Mutating a nanobody against a Nocardia anti-sigma factor antagonist

The target was an anti-sigma factor antagonist from Nocardia: MSGERVSPLLRTEQRTEGSAVVVTVAGEVDMNSAPELQSALDRALQGEPTAVVLDMTEVGFLGSAGLSVLLATSQSTATGGLRVVASPAVRRPIEVTALDALLPLFPTVADALAAPEQTTSA

The starting binder was this nanobody, numbered sequentially rather than by an antibody scheme: QVQLQESGGGLVQAGGSLRLSCAASGYNSSDFLMGWYRQAPGKEREFVAAILAERMLFYADSVKGRFTISRDNAKNTVYLQMNSLKPEDTAVYYCAAIDLLSEDFERYWGQGTQVTVSS

This is the structural model for those sequences.
Amino acid sequence: MSGERVSPLLRTEQRTEGSAVVVTVAGEVDMNSAPELQSALDRALQGEPTAVVLDMTEVGFLGSAGLSVLLATSQSTATGGLRVVASPAVRRPIEVTALDALLPLFPTVADALAAPEQTTSA
Amino acid sequence: QVQLQESGGGLVQAGGSLRLSCAASGYNSSDFLMGWYRQAPGKEREFVAAILAERMLFYADSVKGRFTISRDNAKNTVYLQMNSLKPEDTAVYYCAAIDLLSEDFERYWGQGTQVTVSS
Repeated sequence: MSGERVSPLLRTEQRTEGSAVVVTVAGEVDMNSAPELQSALDRALQGEPTAVVLDMTEVGFLGSAGLSVLLATSQSTATGGLRVVASPAVRRPIEVTALDALLPLFPTVADALAAPEQTTSA
Repeated sequence: QVQLQESGGGLVQAGGSLRLSCAASGYNSSDFLMGWYRQAPGKEREFVAAILAERMLFYADSVKGRFTISRDNAKNTVYLQMNSLKPEDTAVYYCAAIDLLSEDFERYWGQGTQVTVSS
């Protein structure tokens, strides 16, 4: 074995919806699992989708490492390129910091997919 | 207990510069989001800039390219360099420290420092 395999605290799945990618995430995002979230987002962005919808409705904990991943990803994409559907555990840190200005939250995946994007006006 | 003390505000002409400082005590800054927020008369407090996880820097669109946030961990101090100031930057600027490891995301605010940009 090339090294010990750390069981992920996080489960991710991805699917394409038109020109967008939906990344579904479940579990906890802490210092140990944040790299897995980063990898999933990096993969989703490789195809240069019009948006990545990050479905975090099944995330029970978001620590500072996870918040850092979300903010970095949002800053590296065009405005509206990262859209987050948050559980209470995800929504609370973003709202109390007022960083929802940088990280728009949507009530549902359907709402996030329906939102206008800068590419829709080309 | 976390305490924050802002300094460096004042009156400046449009196009000028100011540097705000926020001296912090009572916490280890590496686990906190440190940021600057501002509140103009009659408006809600709004995000200006933040530093997270040592070197992750974030800016509101209205200040990108003009403002720079930085941190000196040895002095436990956060700075906001404000260049090319405009009358719309006039506000009370607040330093904030937010404990992202606490369940309640405890938030600590400074007293605020006035920045007034005359045209």

All the structures and binding outcomes here were predicted by computer, not measured.

1. The first mutant had glutamate in place of Arg107, a CDR3 residue that rested against the target's Val96. Given this mutation, the binder was predicted to bind better, and it was carried forward. Glu107 still touched Val96, and small shifts elsewhere did not clearly explain the gain.

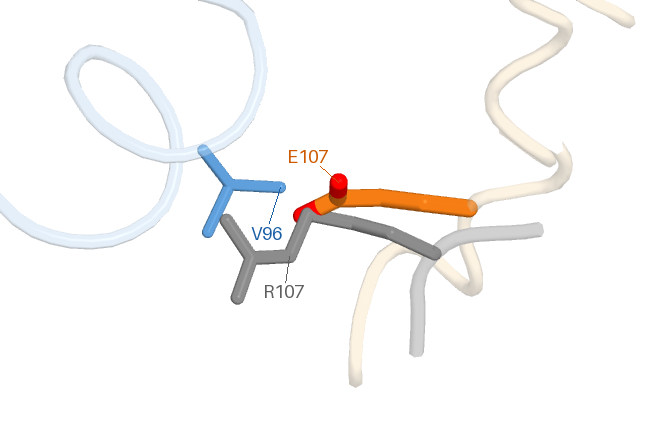
Glutamate (orange) in place of Arg107 (gray), with the target's Val96 (blue). The close-ups each come from a single predicted structure, whose polar contacts are dashed; the text goes by what most predictions agree on, which may be fewer bonds.

2. Next came asparagine in place of Leu33 in CDR1 and isoleucine in place of Phe58 in CDR2. The leucine had grazed target Leu99, while the phenylalanine lay against target Leu71, Gln75 and Leu102. With both mutations, the binder was predicted to underperform the best design so far. No reliable pose emerged, so lost hydrophobic packing was only a possible cause.

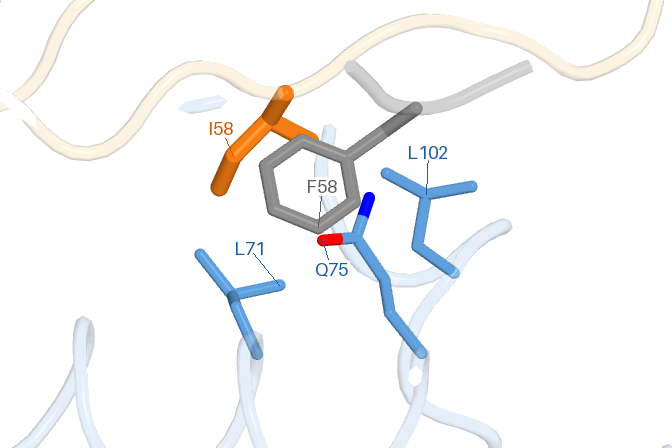
Isoleucine in place of Phe58, with target Leu71, Gln75 and Leu102.

3. This mutant had proline in place of Ala53, which made no lasting contact from CDR2, and arginine in place of Glu103, which touched target Phe61 from CDR3. Following these mutations, the binder was expected to bind far more tightly, and both were kept. Pro53 met target Ser64, and the neighbouring Glu54 gained hydrogen bonds to target Ser64 and the Ala65 backbone. Arg103 retained the Phe61 contact and formed a salt bridge with target Glu28. A positive charge probably suited that acidic loop residue, though proline may also have helped by stiffening CDR2.

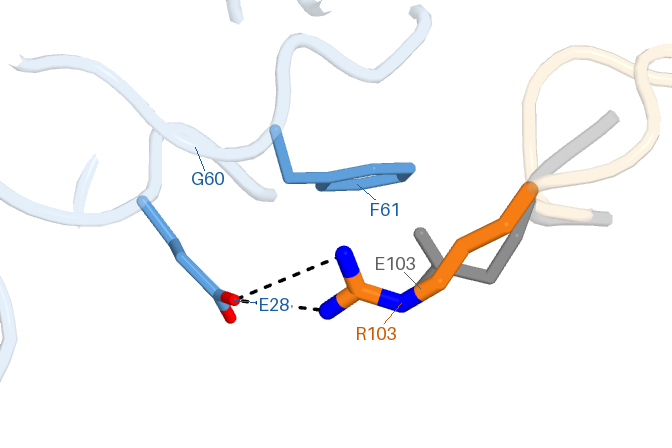
Arginine in place of Glu103, the old binder overlaid on the new pose, with target Glu28, Gly60 and Phe61.

4. Isoleucine then went in place of Arg103, the partner of target Glu28 and Phe61. Predicted binding deteriorated, so arginine stayed. Ile103 made no lasting contact, and the binder's Leu100 lost its backbone hydrogen bond with target Ser64. Arginine's reach and charge apparently mattered.

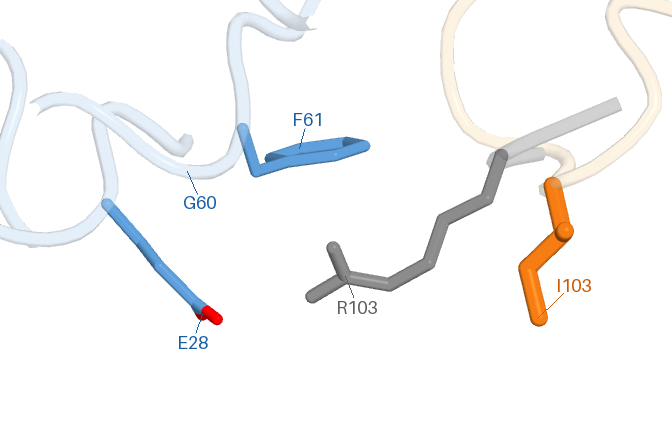
Isoleucine in place of Arg103, with target Glu28, Gly60 and Phe61.

5. In CDR2, tryptophan went in place of Leu52, which leaned on Ser68 in a target helix. Given tryptophan, the binder was predicted to bind far worse than the best design so far. It could not be placed with confidence; perhaps the double ring was too bulky to sit against the helix.

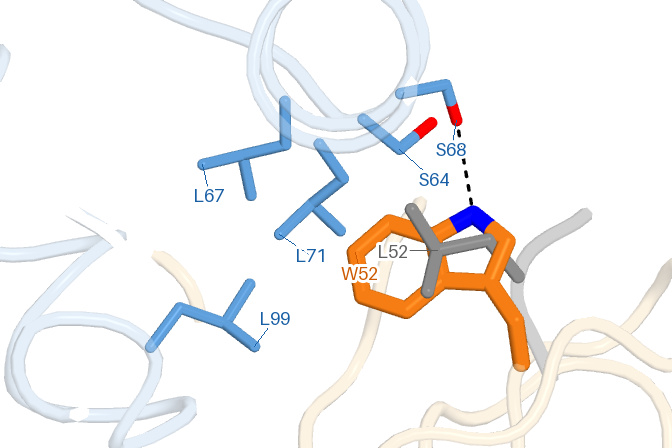
Tryptophan in place of Leu52, with target Ser64, Leu67, Ser68, Leu71 and Leu99.

6. The next mutant had threonine in place of Glu54 and tyrosine in place of Leu100. The CDR2 glutamate had hydrogen-bonded to target Ser64, Ala65 and Ser68, while the CDR3 leucine touched target Ser64 and Thr97. With this pair, the modelled binder fell far short of the best design so far. Thr54 made no steady contact, and Tyr100 touched Ser64 without the former backbone hydrogen bond. Either mutation could have loosened the hold on that helix.

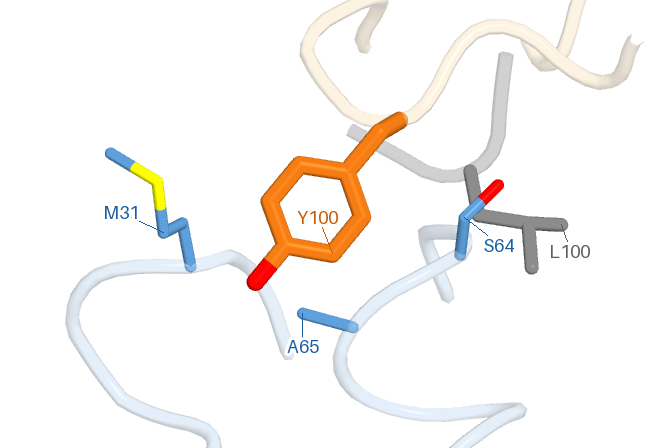
Tyrosine in place of Leu100, the old binder overlaid on the new pose, with target Met31, Ser64 and Ala65.

7. Tyrosine in place of Leu52, which touched target Ser68, came with glutamate in place of Arg103, which engaged target Glu28 and Phe61. Following these mutations, the binder was expected to bind far less tightly, and both were dropped. No trustworthy pose was available, but glutamate could not supply the salt bridge, and tyrosine's hydroxyl may have fitted poorly.

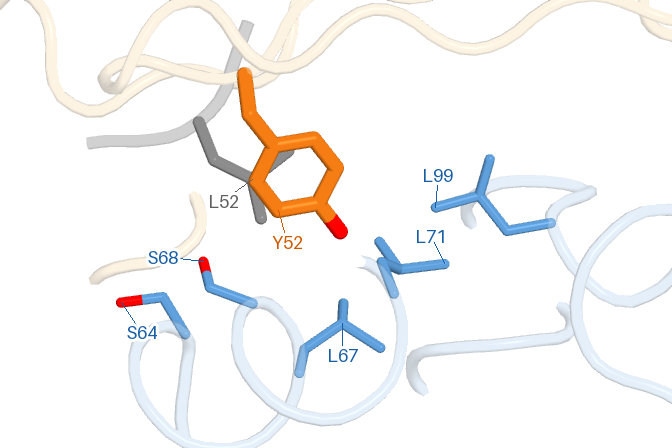
Tyrosine in place of Leu52, with target Ser64, Leu67, Ser68, Leu71 and Leu99.

8. CDR3 received proline in place of Leu101 and alanine in place of Ser102. Both old residues had brushed target Phe61, and the leucine also Ser64. Computed binding deteriorated sharply from the best design so far. The new residues still brushed Phe61, but the binder's Leu100 lost its backbone bond to target Ser64 and its contact with Thr97, suggesting an altered loop shape.

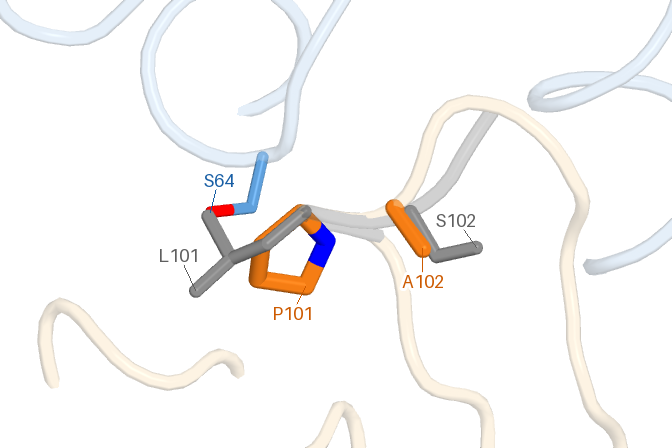
Proline in place of Leu101 and alanine in place of Ser102, with target Ser64.

9. Here tryptophan went in place of Phe58, which touched target Leu71, Gln75 and Leu102, and methionine in place of CDR3's Phe105, which touched target Phe61, Arg92 and Pro93. Given these, the binder was predicted to bind far worse, and neither was kept. Trp58 now met target Leu71, Thr97 and Leu99, while Met105 traded target Phe61 for Val96. In the binder's framework, Tyr37 lost its hydrogen bond to Thr97 and Phe47 left Leu99, possibly crowded out by the larger ring.

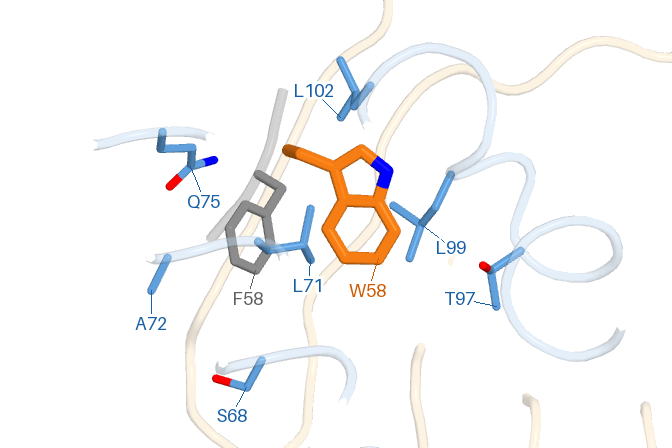
Tryptophan in place of Phe58, with target Leu71, Gln75, Thr97, Leu99 and Leu102.

10. This mutant combined glutamate in place of Pro53, aspartate in place of Glu54 and valine in place of CDR3's Ile98. On the target, the proline had touched Ser64, the glutamate Ser64, Ala65 and Ser68, and the isoleucine Val96 and Thr97. With all three, the binder was predicted to greatly underperform the best design so far. Glu53 hydrogen-bonded to Ser68, Asp54 found no steady partner, and Val98 kept isoleucine's contacts. A plausible cause was that nothing replaced the lost interactions with Ser64.

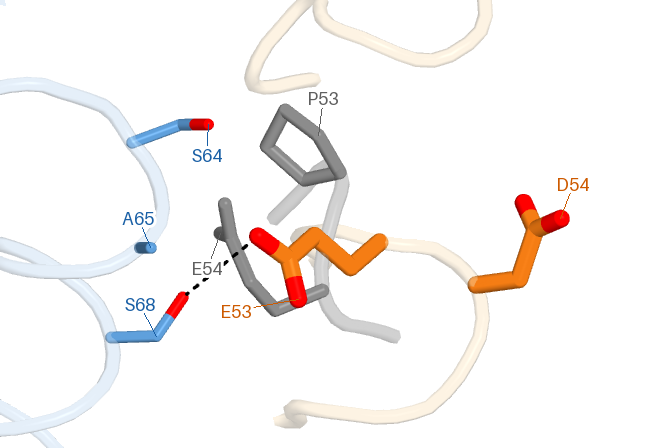
Glutamate in place of Pro53 and aspartate in place of Glu54, the old binder overlaid on the new pose, with target Ser64, Ala65 and Ser68.

11. Next were arginine in place of Glu54, tyrosine in place of Phe58 and methionine in place of Glu107. Their respective target partners had been Ser64, Ala65 and Ser68; Leu71, Gln75 and Leu102; and Val96. Predicted binding deteriorated greatly, and the mutant was discarded. Tyr58 kept the same partners and Met107 added target Thr97, but the pose moved and Arg54 made no lasting contact. Losing Glu54's hydrogen bonds may have contributed.

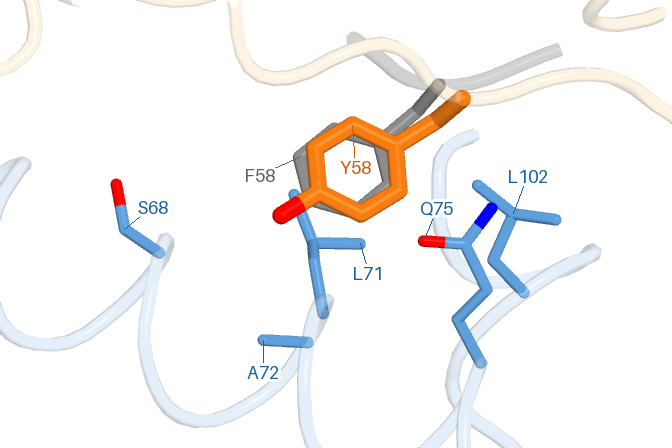
Tyrosine in place of Phe58, with target Ser68, Leu71, Ala72, Gln75 and Leu102.

12. Tyrosine went in place of Phe105, which lay against target Phe61, Arg92 and Pro93. Given tyrosine, the binder was predicted to bind about the same, so phenylalanine stayed. Tyr105 hydrogen-bonded to the backbone of target Leu62 but left Phe61, perhaps an even trade.

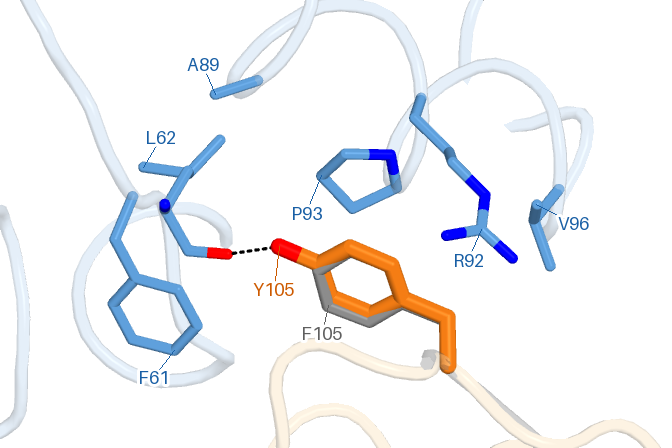
Tyrosine in place of Phe105, with target Phe61, Leu62, Arg92 and Pro93.

13. Tyrosines went in place of Glu54, Leu101 and Arg103. On the target, the glutamate had bonded to Ser64, Ala65 and Ser68, the leucine had grazed Phe61 and Ser64, and the arginine had engaged Glu28 and Phe61. With these rings, the modelled binder fell far behind the best design so far. Tyr54 touched only Ala65, Tyr101 grazed Phe61, and Tyr103 kept Phe61 but offered Glu28 just a hydrogen bond. The binder's Asp31 gained a bond to Ser64 while Leu100 lost its own. The polar losses probably outweighed the gains.

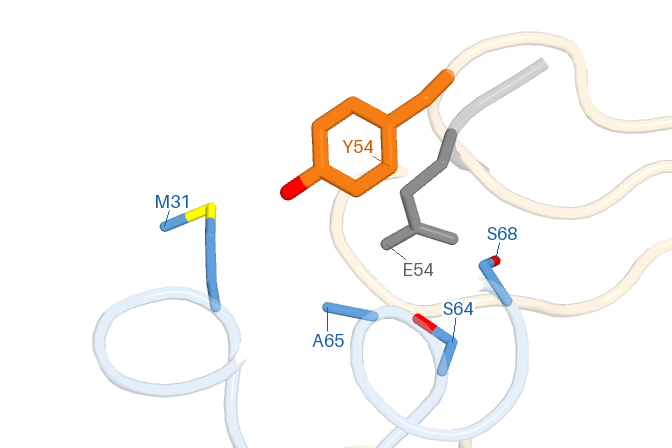
Tyrosine in place of Glu54, with target Met31, Ser64, Ala65 and Ser68.

14. Asparagine went in place of Phe105, the ring against target Phe61, Arg92 and Pro93. Following this mutation, the binder was expected to bind more tightly, and it became the best design so far. Asn105 touched only Pro93, so the contacts did not explain the gain, though a ring appeared unnecessary here.

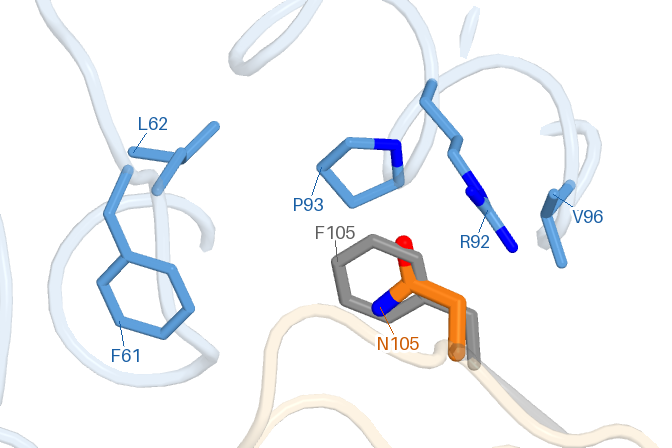
Asparagine in place of Phe105, with target Phe61, Leu62, Arg92, Pro93 and Val96.

15. This mutant had phenylalanine in place of Leu52 and aspartates in place of Glu54 and Leu101. Leu52 had touched target Ser68, Glu54 had bonded to target Ser64, Ala65 and Ser68, and Leu101 had grazed target Phe61 and Ser64. Predicted binding improved, and all three were kept. Phe52 spread across target Ser64, Leu67, Ser68, Leu71 and Leu99, Asp54 hydrogen-bonded to Ser68, and Asp101 to Ser64's side chain and backbone. Phenylalanine, smaller than tryptophan and lacking tyrosine's hydroxyl, may have suited the leucine patch, while Asp101 perhaps took over Glu54's hold on Ser64. Their separate contributions remained unknown.

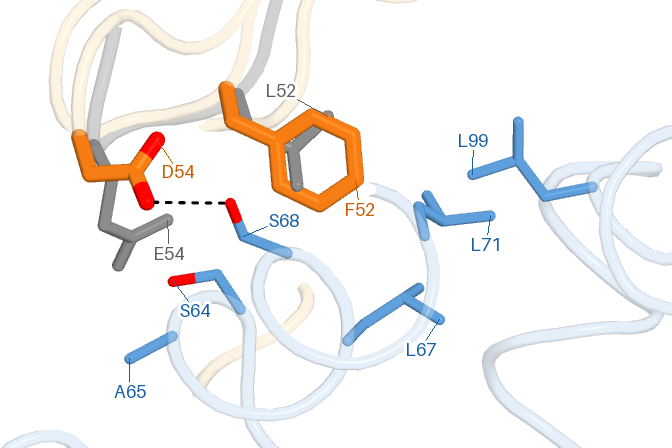
Phenylalanine in place of Leu52 and aspartate in place of Glu54, with target Ser64, Leu67, Ser68, Leu71 and Leu99.

16. Valine went in place of Asp101, which bonded to target Ser64, and aspartate in place of Asn105, which touched target Pro93. Given these mutations, the binder was predicted to bind worse than the best design so far. Asp105 formed a salt bridge with target Arg92, but Val101 merely grazed target Phe61, and the binder's Arg103 and Asp104 lost hydrogen bonds to target Gly60 and Arg92, respectively. The new bridge apparently could not repay the lost bonds.

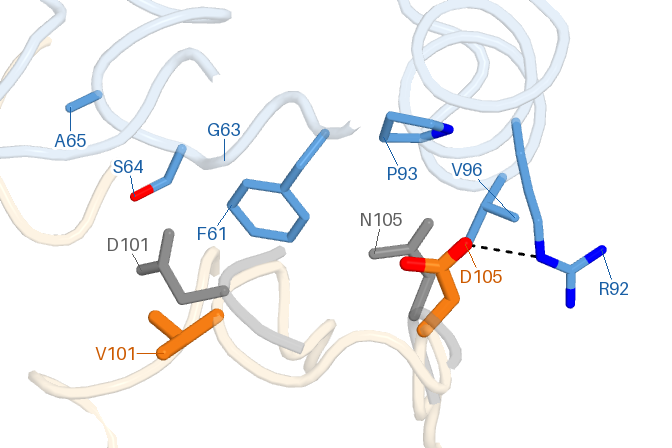
Valine in place of Asp101 and aspartate in place of Asn105, with target Phe61, Ser64, Arg92 and Pro93.

The best design overall was mutant 15, with a confidently modelled interface and far better predicted binding than the start. It carried Phe52, Pro53, Asp54, Asp101, Arg103, Asn105 and Glu107: QVQLQESGGGLVQAGGSLRLSCAASGYNSSDFLMGWYRQAPGKEREFVAAIFPDRMLFYADSVKGRFTISRDNAKNTVYLQMNSLKPEDTAVYYCAAIDLDSRDNEEYWGQGTQVTVSS

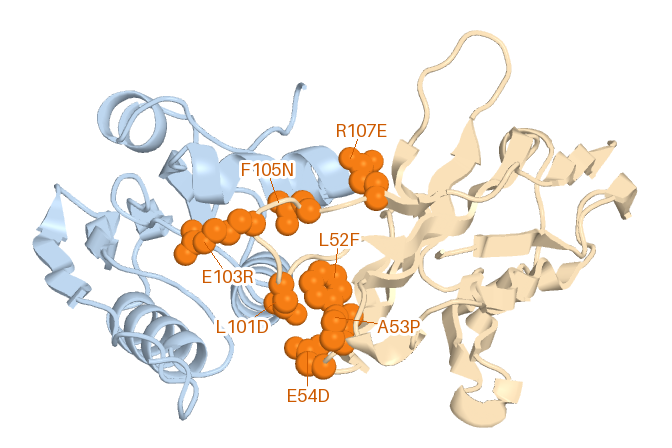
The final complex, with the target pale blue, the binder pale orange and side chains that differ from the start as orange spheres.

So what did this target want? The predictions favored a hydrophobic core, with the binder's Phe47, Phe52 and Phe58 covering the target's helical leucines, and its Leu33, Tyr37, Ile98 and Leu100 gathered at target Thr97. Around that core they favored arginine at binder position 103 for target Glu28, and an acidic side chain at 54 or 101 hydrogen-bonding to target Ser64, with the binder's Pro53 alongside. Asparagine at 105 and glutamate at 107 were also preferred, for unclear reasons.

The predictions disfavored tryptophan at binder position 52 and isoleucine at 103. Less certainly, since the mutations came in groups, they argued against replacing Phe58, putting tyrosine at 52 or proline at 101, and giving up hydrogen bonds to target Ser64.